# Side-chain substitutions in a minibinder against Helcococcus Prp

A surface that mixes carboxylates with nonpolar side chains poses a chemical problem: a binder must cover the greasy parts without stripping water from charges it cannot pair. The site studied here, on the ribosomal-processing cysteine protease Prp from Helcococcus, presented such a mixture across helices, strands and loops. All structures and binding outcomes were computed, and none was measured experimentally.

Target sequence: MIKVKIYTKKDIIKGFEITGHALYADPGNDIVCSAVTMLAVNTIDTFTDILMKEDDINYVFDNNLAKLLLKEDENIENNHDSQLILKKFELGIKSLVKHYGKFIRVDYMEV

Starting 63-residue binder: MSPAERRRKRKFLRSLRRALPVLGSSATPESAEFNLRGFGRQHGAPIDPEARQIVADALRKYQ

Folding the sequences together gives this model.
């Protein structure tokens, strides 16, 4: 099962962590695994390539792990464009959970 | 190759290098192909032999 953790702080999204890809290799898991990976990498690419805000985030791409956290700074955390992109990521994940709930779950963690 | 095309290719390959570890040991030829094509479209860059080699290397490394 793919596990998505969305980190929240009050009314904002602080980041995300995605794990669990390595545990299951059946066809339904392959589709969801590919889609989640695309969403995660596309989101981080948007920060680095479009918003030009690589310095505002800490991120990791590692074996069966994708993680992004906004840095601890009120202006970074409350930036309109950063929050828009993170809410778009959340929307994509919720859509996958709705249609592929056997293969993916989302949990929220207040930080 | 134009400067713009070189920039798009560089970003395409970087996205692949970001994505393939995340797939990790769950990677299959099908899931890797999905991401290969997706990032090619995202960046407007062709799937060339270098991109194919990155995928092949990752599938060997994580399998």

Initially, binder helix 1 set R14 and R18 against target D49 and D45, and V22 and L23 against a patch around target T37. The following loop met target A22, D30 and N64, while helix 2 lay near target S34, M38 and V41. Each mutant was compared with the parent sequence, meaning the best design up to that point. Substitutions always refer to the binder.

## 1. K11L

K11L gave a better predicted binder and became the parent sequence. In helix 1, leucine packed against target D49 as lysine had, and binder R14 gained a hydrogen bond to target T48. Lysine had made no salt bridge, so its charge may have contributed little, although the contacts did not clearly explain the gain.

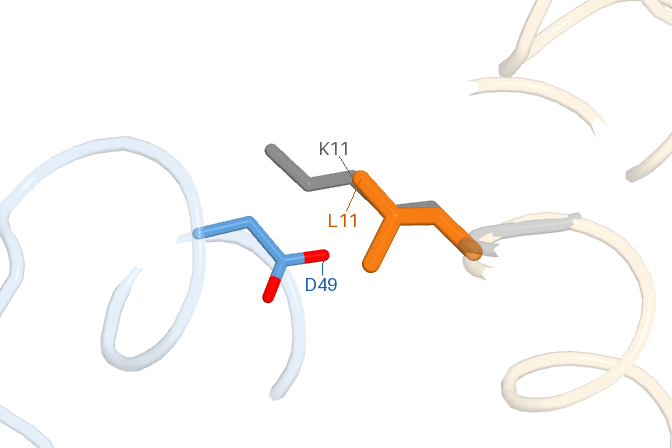
K11L beside target D49, with the old side chain gray, the new one orange and target residues blue. The close-ups each come from a single predicted structure, whose polar contacts are dashed; the text goes by what most predictions agree on, which may be fewer bonds.

## 2. R14Y+T28V+F39L

This combination was predicted to be very harmful, and no reliable complex emerged. In the parent sequence, R14 had formed salt bridges with target D45 and D49, which neutral tyrosine cannot replace. Loop residue T28 had grazed target D30, and F39 in helix 2 had covered target M38 and V41. Lost charge pairing was a plausible cause, but was not isolated.

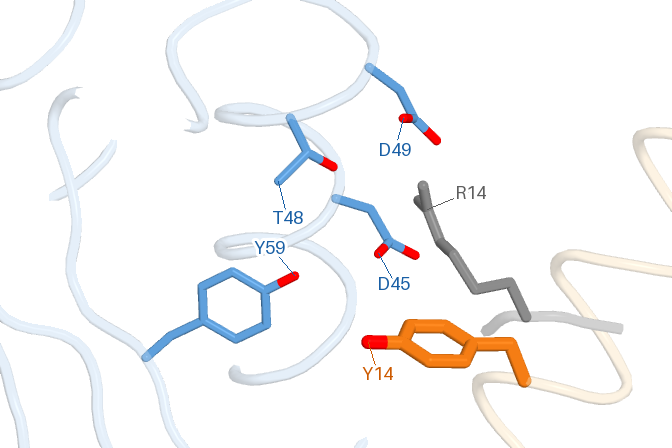
R14Y with target D45, T48, D49 and Y59.

## 3. R7V+L23P+F39I

A far poorer predicted binder resulted from R7V+L23P+F39I, and its placement was uncertain. R7 had only brushed target D49, whereas L23 had packed on target C33 and T37 and hydrogen-bonded through its backbone to N64. Proline could have distorted this end of helix 1, though the simultaneous loss of the F39 ring prevented attribution.

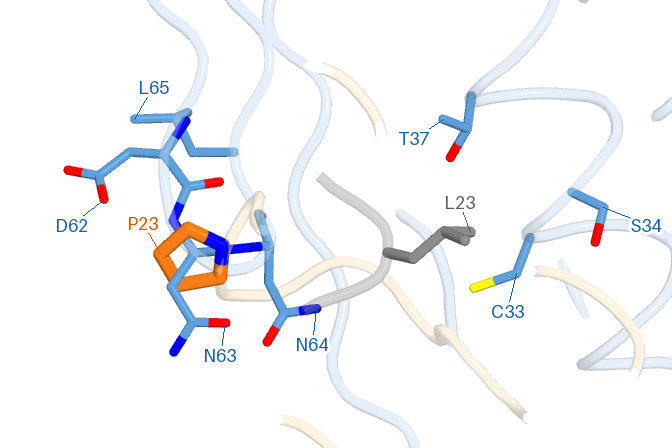
L23P, superimposed on the earlier pose, with target C33, S34, T37 and D62 to L65.

## 4. Y62T

Y62T was predicted to be harmful. The tyrosine in helix 3 had rested on target N63, while threonine made no persistent contact. Binder S26 gained packing on target H21, but S25 lost its backbone hydrogen bond to N63. The shorter side chain was probably unable to reach and support this target loop.

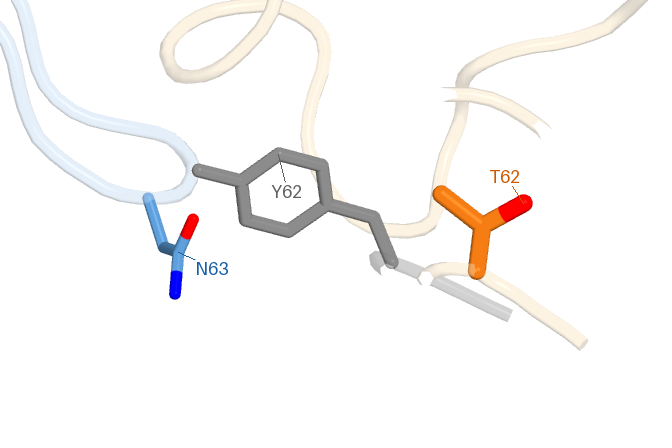
Y62T near target N63.

## 5. S26D+N35L+R41Q

This mutant was a poorer predicted binder. In the loop, D26 kept serine's hydrogen bond to the backbone of target A22 and added packing on target H21 and A22. In helix 2, N35L exchanged a hydrogen bond to the backbone of target S34 for packing on T37, and position 41 stayed out of steady contact. Binder S25 again lost its bond to target N63. The added packing may not have repaid the lost hydrogen bonds.

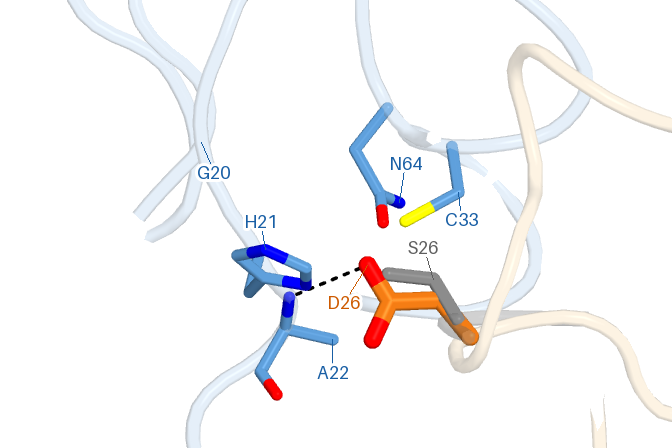
S26D with target G20, H21, A22, C33 and N64.

## 6. S25M+F39W+H43N

Predicted binding was much poorer with S25M+F39W+H43N, which lacked a dependable pose. S25 had hydrogen-bonded to target N63 and N64, and H43 had lightly touched target D45 and D49. Methionine removed a hydroxyl and tryptophan added bulk over target M38 and V41, and either could have contributed.

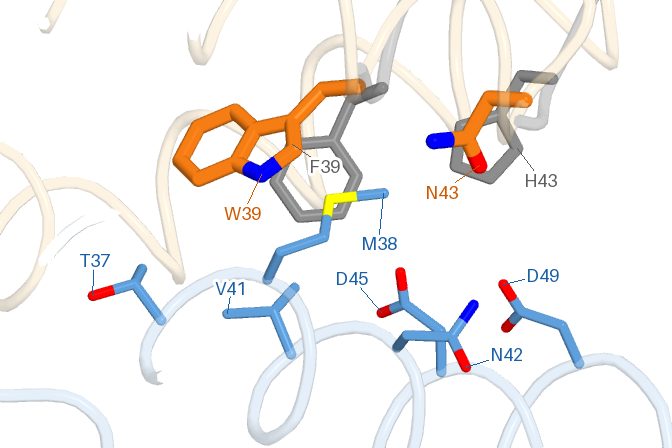
F39W and H43N, superimposed on the earlier pose, with target T37, M38, V41, N42, D45 and D49.

## 7. F39E

On its own, F39E was predicted to be very harmful, leaving the binding mode unresolved. A carboxylate replaced the ring that had lain on target M38 and V41. Charge was probably ill suited to this nonpolar patch, particularly with target D45 nearby.

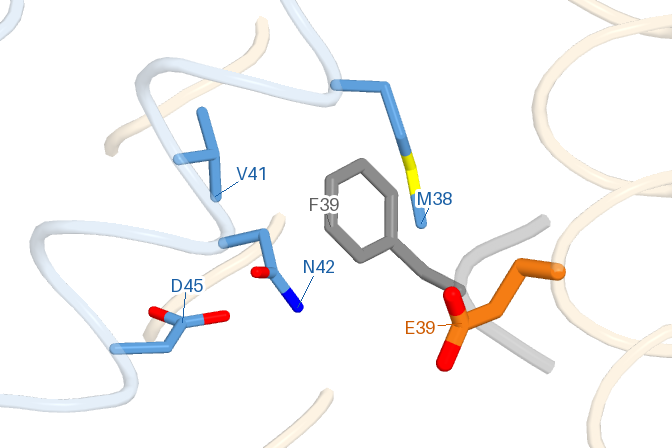
F39E, superimposed on the earlier pose, with target M38, V41, N42 and D45.

## 8. G24H

G24H made a far poorer predicted binder, with no trustworthy arrangement of the chains. The glycine, just past helix 1, had only skimmed target N63 and N64. Histidine may have crowded that loop or disfavored a backbone turn accessible to glycine.

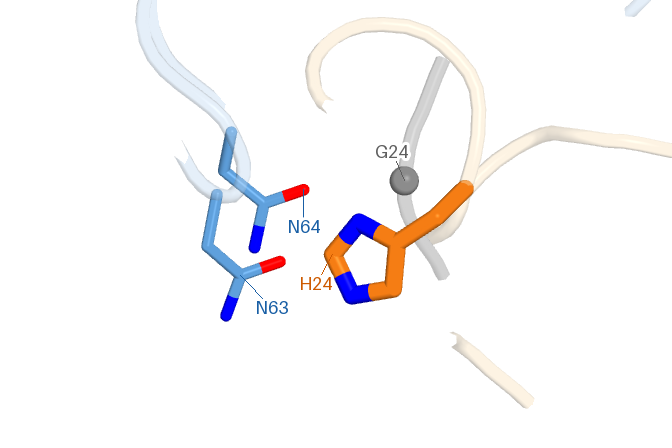
G24H beside target N63 and N64.

## 9. P21T

P21T was predicted to be helpful and joined K11L in the parent sequence. Near the end of helix 1, threonine kept proline's packing on target D62 and also reached F61. The backbone-to-backbone hydrogen bond with target N64 passed from position 21 to V22. Binder S25 gained a hydrogen bond to target N63 and F34 gained packing on M38, while R18 lost its bond to T48. Removing the proline ring may have let the helix settle against the target strand.

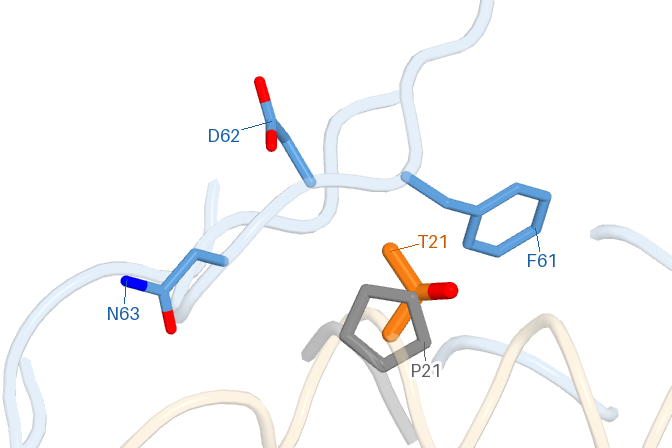
P21T with target F61, D62 and N63.

## 10. L11K+R18F+N35H

These substitutions together were predicted to be severely harmful, and the binder could not be placed reliably. L11 and N35 had made only marginal contacts. R18, however, had packed on target V41 and F61, paired with D45 and hydrogen-bonded to Y59. Phenylalanine could supply only the packing, making R18F a likely but unproven cause.

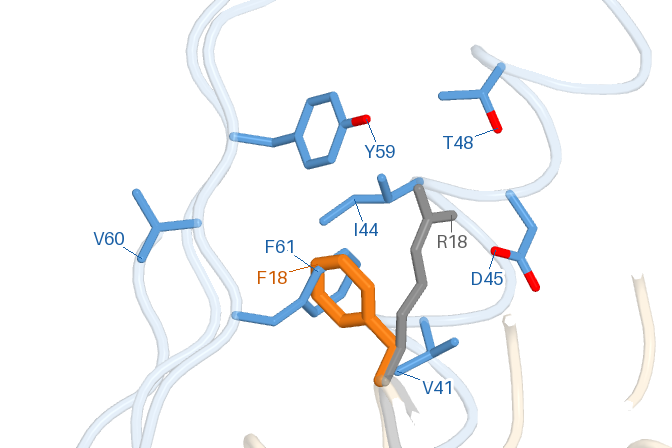
R18F, superimposed on the earlier pose, with target V41, I44, D45, T48, Y59, V60 and F61.

## 11. F39V

F39V alone yielded a poorer predicted binder. Where phenylalanine had covered target M38 and V41, valine scarcely reached M38. With the rest of helix 2 unchanged, the smaller side chain presumably left this patch underfilled.

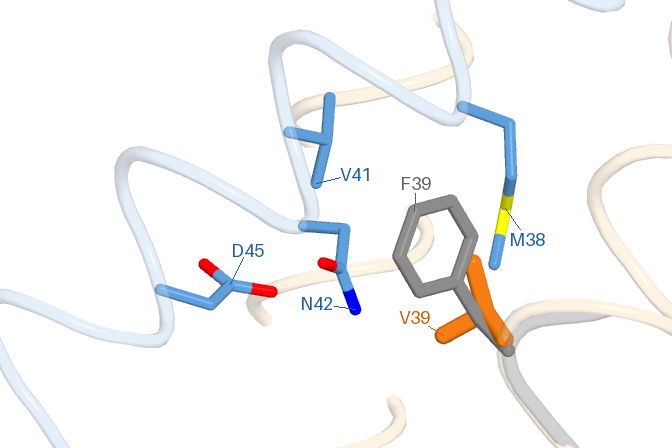
F39V with target M38, V41, N42 and D45.

## 12. V22I+N35T+F39S

The V22I+N35T+F39S mutant was a much poorer predicted binder and had no well-defined pose. V22 had nestled among target T37, F61, L65 and A66, where isoleucine's extra carbon might not fit. Serine also removed the nonpolar contact at position 39, and threonine replaced a barely engaged asparagine. Their effects could not be separated.

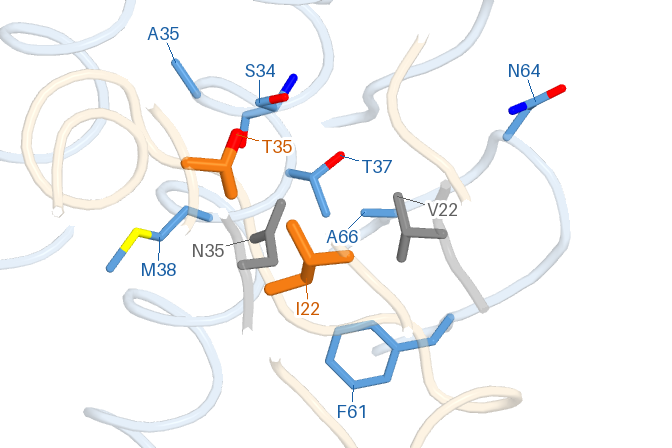
V22I and N35T, superimposed on the earlier pose, with target S34, A35, T37, M38, F61, N64 and A66.

## 13. L11V+T21S+F39V

Combining L11V, T21S and F39V was predicted to be very harmful, and the complex became uncertain. All three shrank side chains, at target D49, F61/D62 and M38/V41 respectively. Because F39V alone had cost less, one or both helix 1 substitutions probably added to the damage.

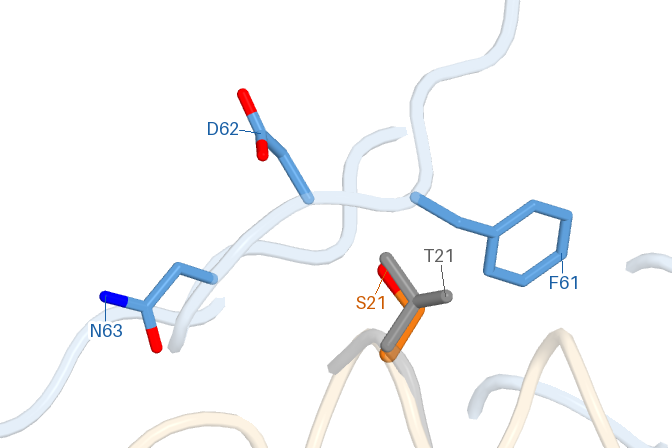
T21S with target F61, D62 and N63.

## 14. E30L

E30L produced a far poorer predicted binder, without a credible pose. The glutamate in helix 2 had sat close to the like charge of target D30, so its removal might have been expected to relieve repulsion. The contacts did not explain the result.

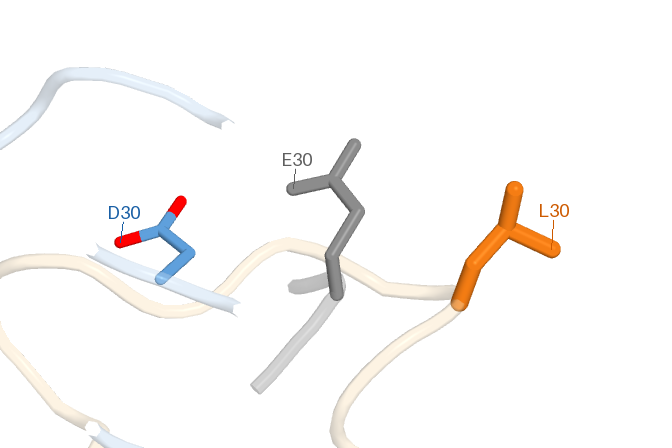
E30L near target D30.

## 15. E30L+N35V+F39V

E30L+N35V+F39V was a better predicted binder, and all three substitutions entered the parent sequence. L30 packed on target D30 in place of the like-charge pairing, V35 packed on target S34, and V39 only grazed M38. Binder S31 gained contact with target D30, and binder F34 moved from target M38 to D30 and I31. Binder T21 lost its packing on target F61, and Q42 its hydrogen bond to target N42.

E30L and F39V had each been harmful alone in the predictions, so their effects depended on context. Helix 2 may have reseated toward target D30 and I31, reducing the need for a large residue at position 39. N35V was never tested alone and could not be given sole credit.

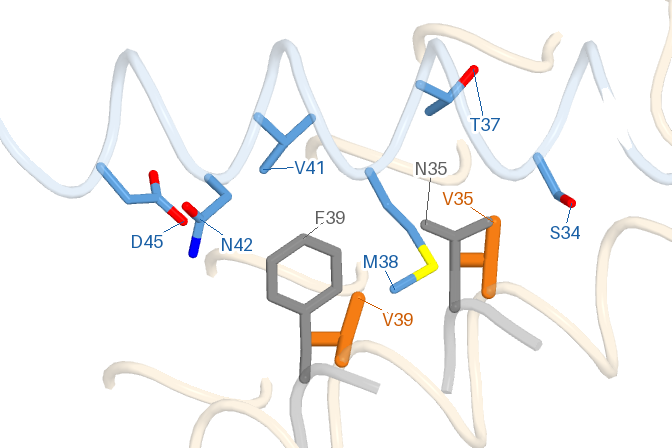
F39V and N35V with target S34, T37, M38, V41, N42 and D45.

## 16. L23Q

L23Q was predicted to be very harmful. Glutamine still packed on target C33 and T37 and added a hydrogen bond to S34, but the backbone bond to N64 disappeared. New hydrogen bonds from binder S31 and Q42 to target S34 and N42 did not compensate. An amide was probably costly to bury where leucine had fitted.

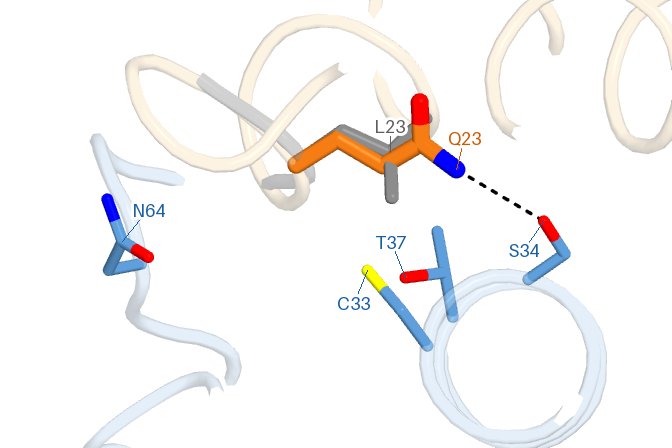
L23Q with target C33, S34, T37 and N64.

## Final design and site preferences

The best design was mutant 15, carrying K11L+P21T+E30L+N35V+F39V. It was a far better predicted binder than the starting sequence, with a confidently modelled interface.

Final sequence: MSPAERRRKRLFLRSLRRALTVLGSSATPLSAEFVLRGVGRQHGAPIDPEARQIVADALRKYQ

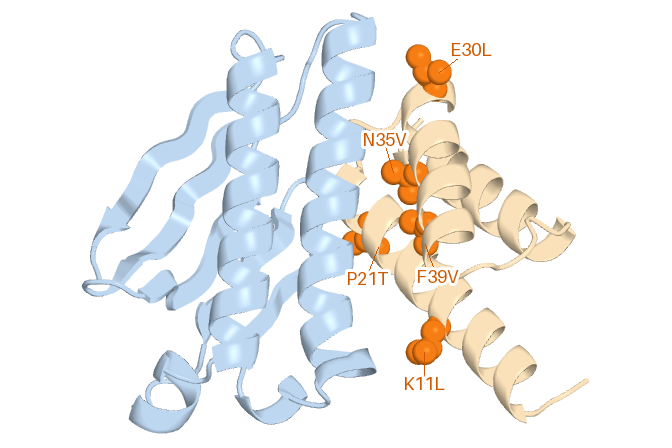
The final complex, with the target pale blue, the binder pale orange and side chains that differ from the start as orange spheres.

The predictions favored an interface built on helix 1, with binder R14 and R18 pairing with target D45 and D49, and nonpolar V22 and L23 covering target C33, T37, F61, L65 and A66 while their backbone bonded to N64. Of these four, only L23 was substituted alone. Leucine was preferred to lysine at position 11, and threonine to proline at 21. Beside target N63 and N64, the models favored glycine at 24 and tyrosine at 62, with S25 supplying hydrogen bonds.

In helix 2, the predictions favored L30, V35 and V39 as a set, with F34 lying on target D30, I31 and S34. They argued against introducing L30 or V39 alone, and against an acid at 39, glutamine at 23 or bulk at 24.